The target is the protein with UniProt accession Q09150: MRKEYLVSHIEENAHQADIYSLNVVAGNLWSASGDSKIKKWSIGDAEHSLVEEIDTPHKLGVHHLATSLDENVVVSCGFGQDVYVWNPETNEFRDLGNNAQHPSECWSSCISPDGQTIAFTSVDGRIAVWDNPSDCKISELDTKGKFGLCIDYSPNGRFIVSGHQTGQLFLISTETGRLFHVLSGHTSPVRSVAFSPGSTLLAAAGDSKMITIYDVLSGDQVGQLRGHAAWIFAVAFNPVGDLLLSADVEGKIKIWDIDTMECISTQSETDGAIWAVAWYKNGFIVAGADKSIRWYRAAATE

The starting nanobody, numbered sequentially along its chain, is: EVQLVESGGGLVQPGGSLTLSCAASGSTFSISSLAWYRQAPGKKRELVAGITSGGSTVYMDSVKGRFTISRDNAKNSVYLQMNSLRAEDTAVYYCTAWSWLRDQPSEYRYWGQGTLVTVSS

Predicted complex (target, then binder):
Amino acid sequence: MRKEYLVSHIEENAHQADIYSLNVVAGNLWSASGDSKIKKWSIGDAEHSLVEEIDTPHKLGVHHLATSLDENVVVSCGFGQDVYVWNPETNEFRDLGNNAQHPSECWSSCISPDGQTIAFTSVDGRIAVWDNPSDCKISELDTKGKFGLCIDYSPNGRFIVSGHQTGQLFLISTETGRLFHVLSGHTSPVRSVAFSPGSTLLAAAGDSKMITIYDVLSGDQVGQLRGHAAWIFAVAFNPVGDLLLSADVEGKIKIWDIDTMECISTQSETDGAIWAVAWYKNGFIVAGADKSIRWYRAAATE
Amino acid sequence: EVQLVESGGGLVQPGGSLTLSCAASGSTFSISSLAWYRQAPGKKRELVAGITSGGSTVYMDSVKGRFTISRDNAKNSVYLQMNSLRAEDTAVYYCTAWSWLRDQPSEYRYWGQGTLVTVSS
Repeated sequence: MRKEYLVSHIEENAHQADIYSLNVVAGNLWSASGDSKIKKWSIGDAEHSLVEEIDTPHKLGVHHLATSLDENVVVSCGFGQDVYVWNPETNEFRDLGNNAQHPSECWSSCISPDGQTIAFTSVDGRIAVWDNPSDCKISELDTKGKFGLCIDYSPNGRFIVSGHQTGQLFLISTETGRLFHVLSGHTSPVRSVAFSPGSTLLAAAGDSKMITIYDVLSGDQVGQLRGHAAWIFAVAFNPVGDLLLSADVEGKIKIWDIDTMECISTQSETDGAIWAVAWYKNGFIVAGADKSIRWYRAAATE
Repeated sequence: EVQLVESGGGLVQPGGSLTLSCAASGSTFSISSLAWYRQAPGKKRELVAGITSGGSTVYMDSVKGRFTISRDNAKNSVYLQMNSLRAEDTAVYYCTAWSWLRDQPSEYRYWGQGTLVTVSS
């Protein structure tokens, strides 16, 4: 069944600066912006009302947000090279940027499905895995200076994938703490990686303007999705895993059928860059340079 | 790529004023946050003042009330008005710009070469 998606709600000026990161968890959308604020929005109503506005200790804006499935652990990274891990219930911010045991200049992060471990990328190319309750490093992979731009934890908890400025992708086994595969195919910066919900596929996209699909266990490239004319900053599998959403710096949004490897929808509601995307049960959400959050819902088609 | 050129440094007496300027050139359309850092001899480089693309500002405690950061988005420029200067403000001042990597695939943060400010009688 081919689905068509239509804009259902636009929250104009949702933030005072670019919106760089979106997470959908526990009935809420979380947004992070260059205005140094994190905001929570309700998914469950048509107005998508603001639930909470969080003034963060970030000095120069927030470019990255990761939220555990239970909303008990949040990681945020800012342009001032500041990194915090915090619990939204208590608003107790733990400053990781001043901890000598953490990699310098952490850039991106991901949280394990059980909320217990956090993986970080860094500008200096170290990929570190931490046990959050004990604040202890579990493992570290040194990529020897390859700036890590993006990272994701597989839903089954068994793998971490990072994408780098050099175009390389490192797939790490969480059971061994060691490199499982180095994935080839990109020679330009990789801006976004995502595991499929079954943890069997992963997608990687960036400045090459293409999306590669890999089989996680073999490390083989199983598809390429071509059609974007600009750098791709966000990809995400839908909850079923049969569709991939992608968005670029010229405001194009594409939906891909993973079984056929074909683009089935292209949307263009804004000229501004889209920095972040997320799926929710009834559709998807995008945000970026125009400071607005755009909600799309599936329409019935035959 | 982005290039940052600082100007306005020099020698000034205690209690005096200087305005530092930084102009960004090249592929500048994606610049988000701009900041001034300084490095005194024997000390680590430290954030003096920053300004987000939305206009929010931050200042280190010792300069708050004396320094004012501003930006001109049309010119991709950032300015630091420094008043009531003290000897401890002596440092090399660096302009930095953050880009959300729209036009420089290997760069996300840019630094100028620095401009020296000396406060002495």

All structures and binding effects described here are computed rather than measured, and may be mistaken.

## Variant 1: Leu101Glu

On a first assessment, Leu101Glu probably weakens predicted binding. Leu101, in the binder's CDR3, rests against target Phe233, whereas the mutant cannot be placed reliably on the target. Glutamate may be a poorer partner for that ring, although the cost is uncertain and may depend on the surrounding sequence. The starting design remains the incumbent.

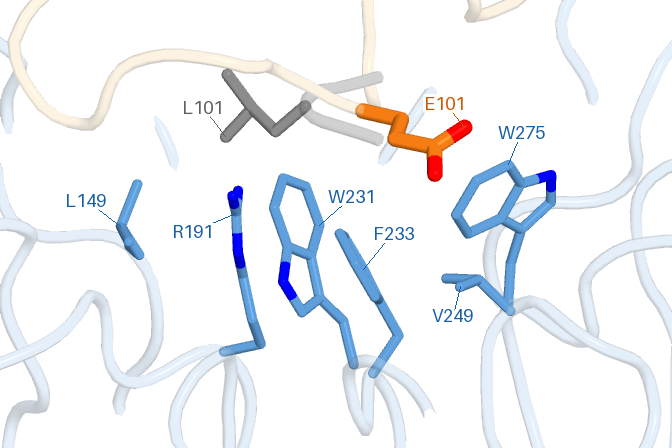
Leu101Glu near target Arg191, Trp231, Phe233 and Trp275, with the old side chain in gray, the new in orange and target residues in blue. In every panel, a dashed line is a polar contact in that particular model; only those that persist from model to model count as bonds in the text.

## Variant 2: Ser33Ile and Trp100Ser

Carrying Ser33Ile and Trp100Ser, the binder is predicted to be impaired relative to the incumbent, which is kept. Ser33 in CDR1 hydrogen-bonds to the backbone of target Leu60, and Trp100 in CDR3 occupies an aromatic cluster formed by target Tyr20, His63, Phe79, Trp107, Phe233 and Trp275. The variant yields no dependable complex. Serine is plausibly too small for the cluster, but the bulkier isoleucine could also contribute.

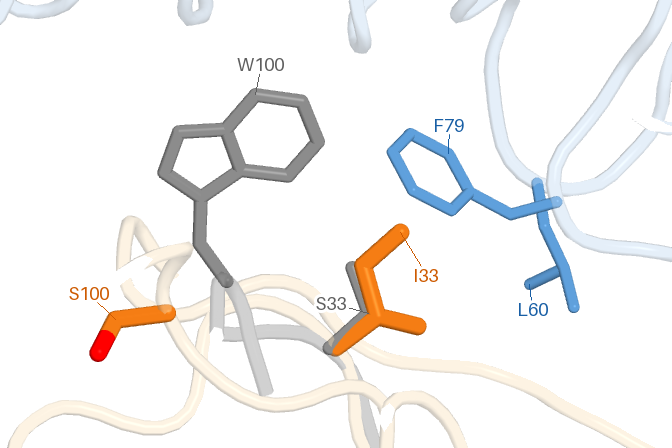
Trp100Ser and Ser33Ile with target Leu60 and Phe79, the old binder overlaid on the new pose.

## Variant 3: Ser33Ala and Gln104Ser

Against the target, the form with Ser33Ala and Gln104Ser is predicted to perform far better than the incumbent. Ala33 exchanges serine's hydrogen bond for packing against target Leu60, while CDR3 position 104 makes no persistent contact before or after. A small nonpolar group may suit the leucine better than a hydroxyl does, although the gain belongs to the pair. Both mutations are carried forward.

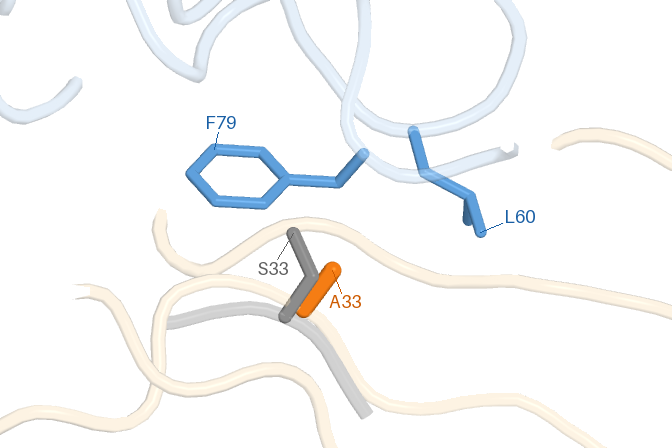
Ser33Ala beside target Leu60 and Phe79.

## Variant 4: Trp100Gln

If the incumbent receives Trp100Gln, it is expected to bind far less strongly. The indole that spans the target's aromatic cluster is removed, and no credible binding mode remains. This single mutation shows the importance of binder position 100, where a polar amide presumably cannot replace a broad hydrophobic surface. The incumbent stands.

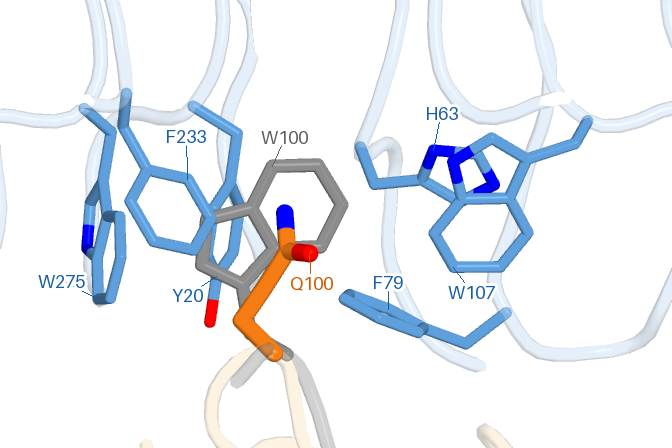
Trp100Gln among target Tyr20, His63, Phe79, Trp107, Phe233 and Trp275.

## Variant 5: Trp100Met and Arg102Ile

Together, Trp100Met and Arg102Ile appear neutral for predicted binding, and neither is retained. Met100 keeps contact with target Tyr20, Phe79, Phe233 and Trp275, loses His63 and Trp107, and bonds through its backbone to Arg191. Where CDR3 Arg102 only grazes target Arg191, Ile102 lies against target Trp107 and Phe147 and forms a backbone hydrogen bond to Gln165.

Elsewhere, the backbone of binder residues 103 and 104 also engages target Gln165, but binder Arg109 loses its bond to target Gln81. Hydrophobic methionine seems an adequate substitute here, perhaps because the new contacts offset the losses.

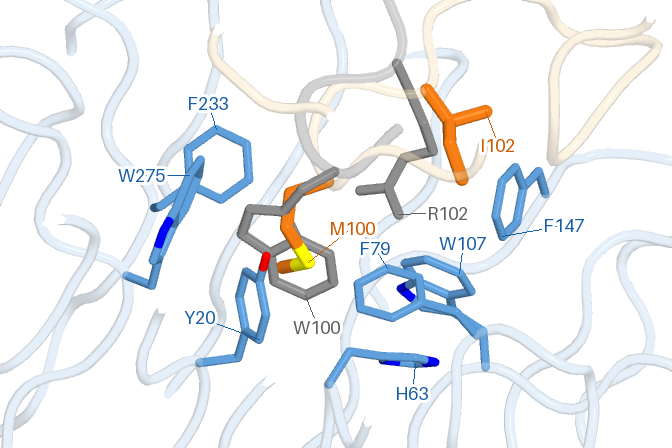
Trp100Met and Arg102Ile with target Tyr20, Phe79, Trp107, Phe147, Phe233 and Trp275.

## Variant 6: Trp100Glu and Ser106Tyr

With Trp100Glu and Ser106Tyr, modelled binding is severely impaired, and the incumbent is unchanged. Ser106 in CDR3 only brushes target Gln165, whereas Trp100 is extensively engaged, and the variant has no well-defined placement. A charge within the target's aromatic cluster is the likelier cause, consistent with the glutamine result, although the tyrosine is not tested alone.

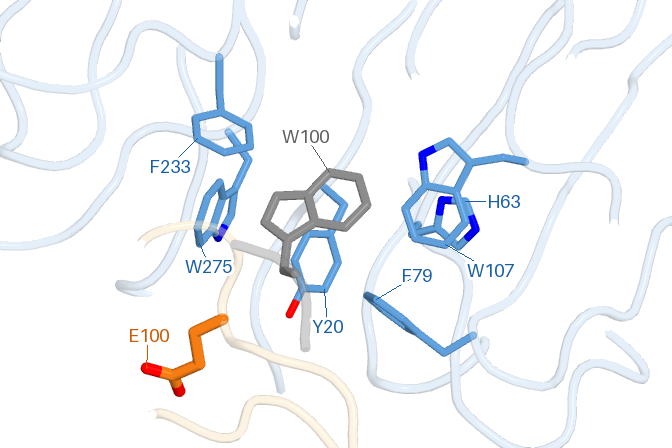
Trp100Glu amid target Tyr20, His63, Phe79, Trp107, Phe233 and Trp275.

## Variant 7: Trp100Phe and Arg109Asp

The form bearing Trp100Phe and Arg109Asp outperforms the incumbent in predicted binding. Phe100 preserves the contacts with the target's aromatic cluster except that with Trp107. In CDR3, Asp109 gives up arginine's hydrogen bond to target Gln81 and salt bridge to target Glu105, instead placing a like charge near that glutamate.

These local changes do not explain the gain. It may arise from a resettled loop, since binder Arg102 now reaches target Val123 and Arg191, and binder Asp103 meets target Pro189, although binder Tyr108 leaves target Trp107 and Val123. Both mutations enter the incumbent.

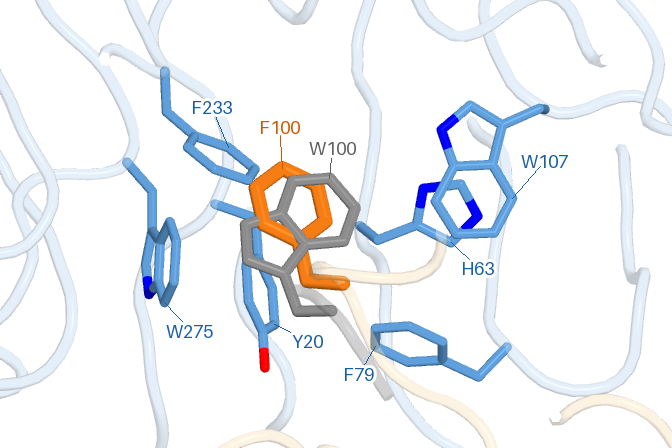
Trp100Phe with target Tyr20, His63, Phe79, Trp107, Phe233 and Trp275.

## Variant 8: Ala33Lys and Phe100Trp

If Ala33Lys and Phe100Trp are introduced, much weaker binding is expected. Ala33 ordinarily sits against target Leu60 and Phe100 in the aromatic cluster, but the variant's position is too uncertain to assign contacts. Because earlier incumbents accommodate Trp100, suspicion falls on the long, charged lysine, which may not fit beside the leucine. The pair is discarded.

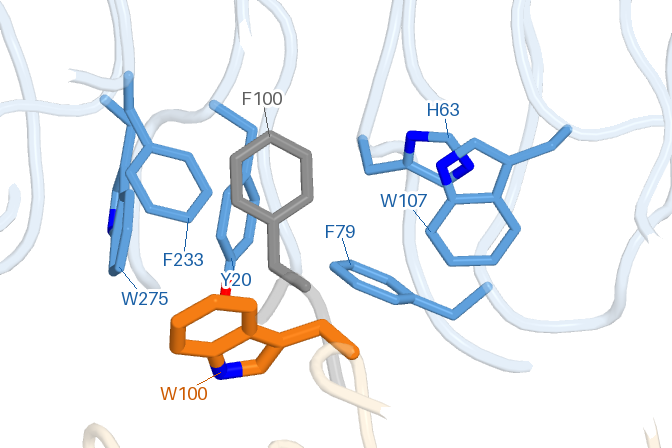
Phe100Trp among target Tyr20, His63, Phe79, Trp107, Phe233 and Trp275.

## Variant 9: Trp98Phe and Leu101Glu

Trp98Phe with Leu101Glu seems to leave computed binding about the same, so the incumbent stays. In CDR3, Phe98 meets target Leu60, Phe79 and Gly80 just as tryptophan does. Glu101 keeps the backbone hydrogen bond to target Arg191 and the packing against Phe233 and Trp275, but loses target Trp231, which binder Phe29 picks up. Glutamate is thus tolerated in this setting, perhaps because a backbone bond needs no particular side chain.

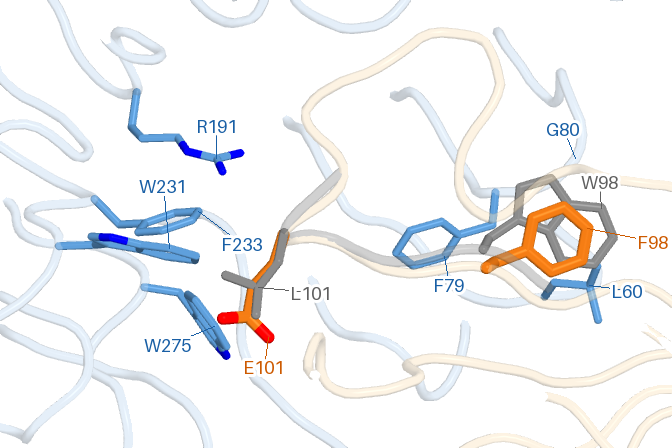
Leu101Glu and Trp98Phe with target Leu60, Phe79, Arg191, Trp231, Phe233 and Trp275.

## Variant 10: Trp98Phe and Asp103Tyr

Carrying Trp98Phe and Asp103Tyr, the binder is essentially unchanged in predicted affinity. Phe98 retains target Leu60 and Phe79 but here loses Gly80. Tyr103 in CDR3 contacts target Pro189 as aspartate does, while removing a negative charge near target Asp207. Any relief of repulsion is apparently small or offset, and neither mutation is adopted.

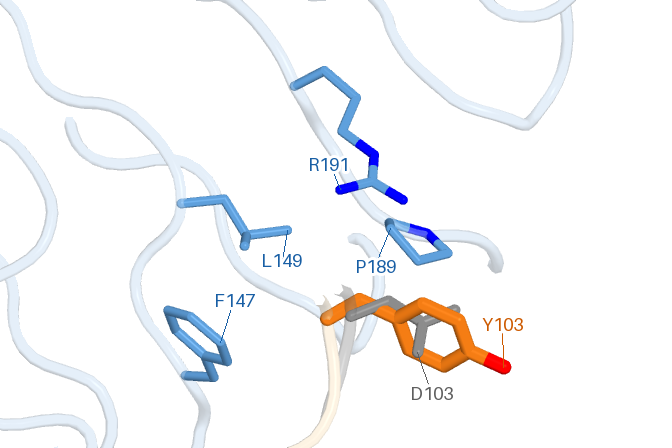
Asp103Tyr near target Phe147, Leu149, Pro189 and Arg191.

## Variant 11: Gly54Tyr and Arg102Phe

The form with Gly54Tyr and Arg102Phe is predicted to perform worse than the incumbent and is set aside. In CDR2, Tyr54 turns glycine's marginal contact into packing against target Gln16, Ala17 and Asp35, with a hydrogen bond to the Asp35 backbone. Phe102 keeps target Trp107, Phe147 and Arg191 and trades Val123 for Leu149. However, binder Leu101 loses its backbone bond to target Arg191, and binder Asp103 leaves target Pro189. Disturbance of CDR3 may therefore outweigh the added contacts.

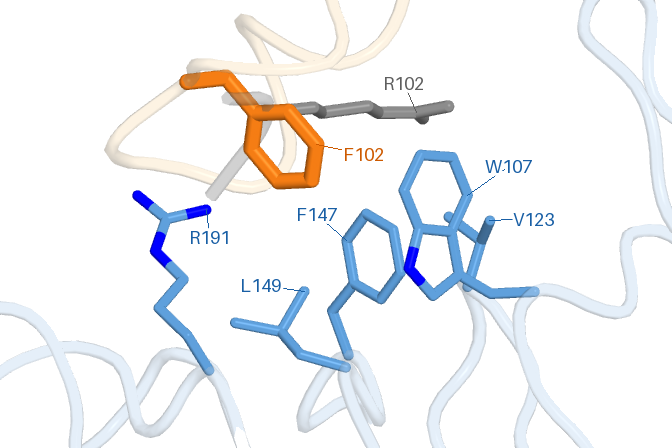
Arg102Phe with target Trp107, Val123, Phe147, Leu149 and Arg191.

## Variant 12: Ser32Asn and Trp98Tyr

If the incumbent acquires Ser32Asn and Trp98Tyr, it is expected to bind slightly more strongly. In CDR1, Asn32 preserves serine's hydrogen bond to target Tyr20 and contact with Phe79, and adds bonds to the backbone of target Gly34 and Leu60. Tyr98 stays against target Leu60 and Phe79 but loses Gly80. The amide's longer reach is a plausible explanation, though not one tested separately. Both mutations are carried forward.

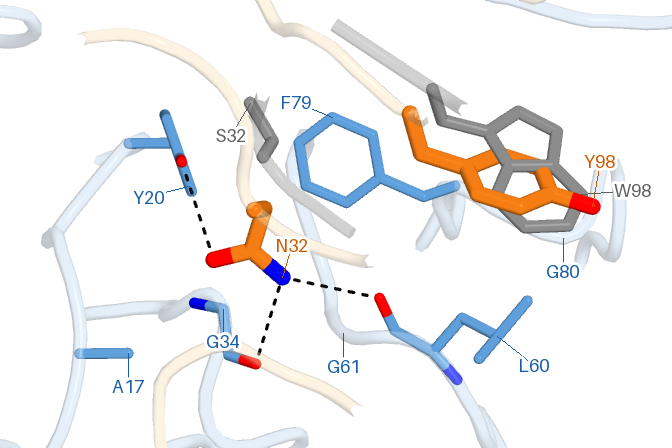
Ser32Asn and Trp98Tyr with target Tyr20, Gly34, Leu60, Phe79 and Gly80.

## Variant 13: Val58Gln and Arg102Gln

Val58Gln with Arg102Gln appears to harm predicted binding, leaving the incumbent in place. Gln58 in CDR2 contacts target Lys59 as valine does, while Gln102 retains target Trp107, Phe147 and Arg191 but loses Val123. Binder Asn32 and Phe29 also release target Gly34 and Trp275, respectively, although binder Tyr108 gains contacts. Phe102 likewise misses target Val123, suggesting that arginine's length is useful in this loop arrangement.

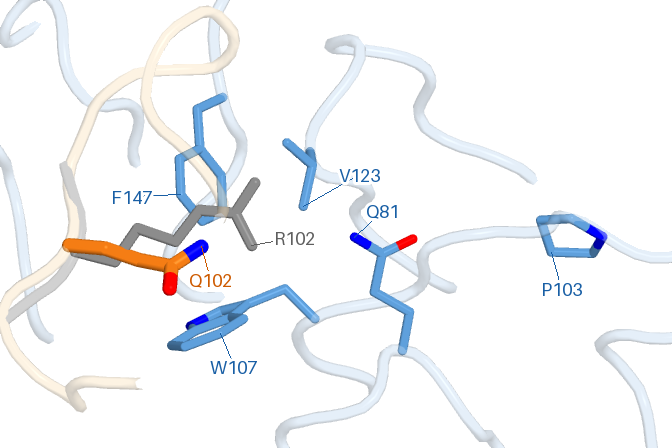
Arg102Gln near target Gln81, Trp107, Val123 and Phe147.

## Variant 14: Tyr98Lys and Ser99Val

Bearing Tyr98Lys and Ser99Val, the binder is greatly impaired in modelled binding, and the pair is rejected. Tyr98 covers target Leu60 and Phe79, and its CDR3 neighbour Ser99 scarcely reaches target Phe79 and Trp107, whereas the variant adopts no trustworthy orientation. Replacing a ring with a charge on this hydrophobic patch is a likely cause, although branched valine could also distort the loop.

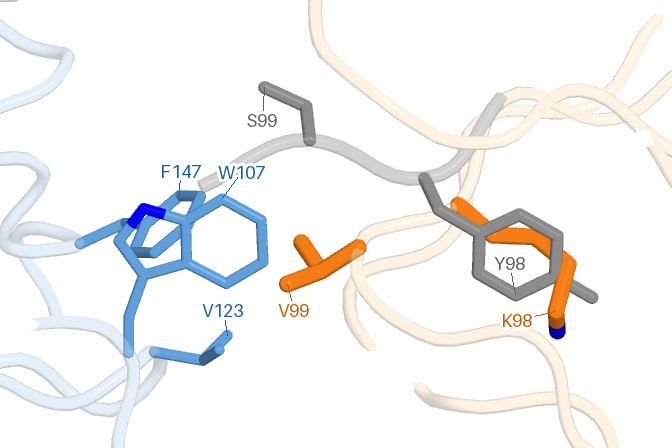
Ser99Val and Tyr98Lys with target Trp107, Val123 and Phe147, the old binder overlaid on the new pose.

## What the target favors

The best design overall, variant 12, carries Ser32Asn, Ser33Ala, Trp98Tyr, Trp100Phe, Gln104Ser and Arg109Asp. It is predicted to bind far better than the start, and its interface is modelled with moderate confidence.

Its sequence is: EVQLVESGGGLVQPGGSLTLSCAASGSTFSINALAWYRQAPGKKRELVAGITSGGSTVYMDSVKGRFTISRDNAKNSVYLQMNSLRAEDTAVYYCTAYSFLRDSPSEYDYWGQGTLVTVSS

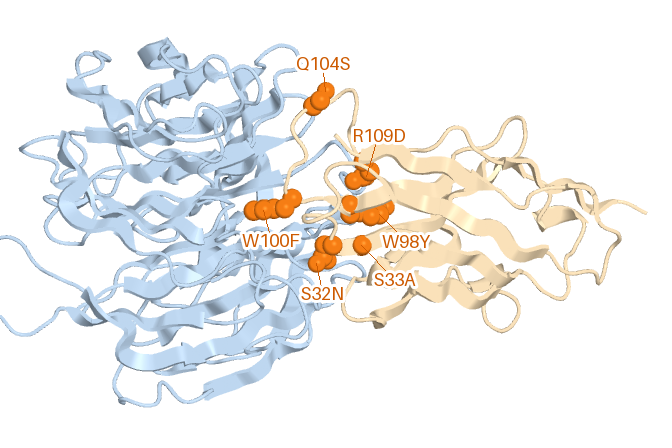
The final complex, with the target in pale blue, the binder in pale orange and side chains that differ from the start as orange spheres.

The predictions favor an interface carried by CDR3 and supported by CDR1. Binder position 100 needs a sizeable hydrophobic side chain for the target's aromatic cluster, with phenylalanine in the best design and tryptophan or methionine workable in other backgrounds. Position 98 accepts tryptophan, phenylalanine or tyrosine against target Leu60 and Phe79. The backbone at binder positions 101 and 102 engages target Arg191, and arginine at 102 spans target Trp107, Val123 and Phe147. In CDR1, the favored combination is a small alanine at 33 and a hydrogen-bonding asparagine at 32.

The predictions disfavor small, polar or charged residues at binder position 100, bulky ones at 33, lysine at 98, and new contacts made at the expense of existing CDR3 interactions. Most of these preferences are inferred from paired mutations, and the case against glutamine at 100 is the most direct.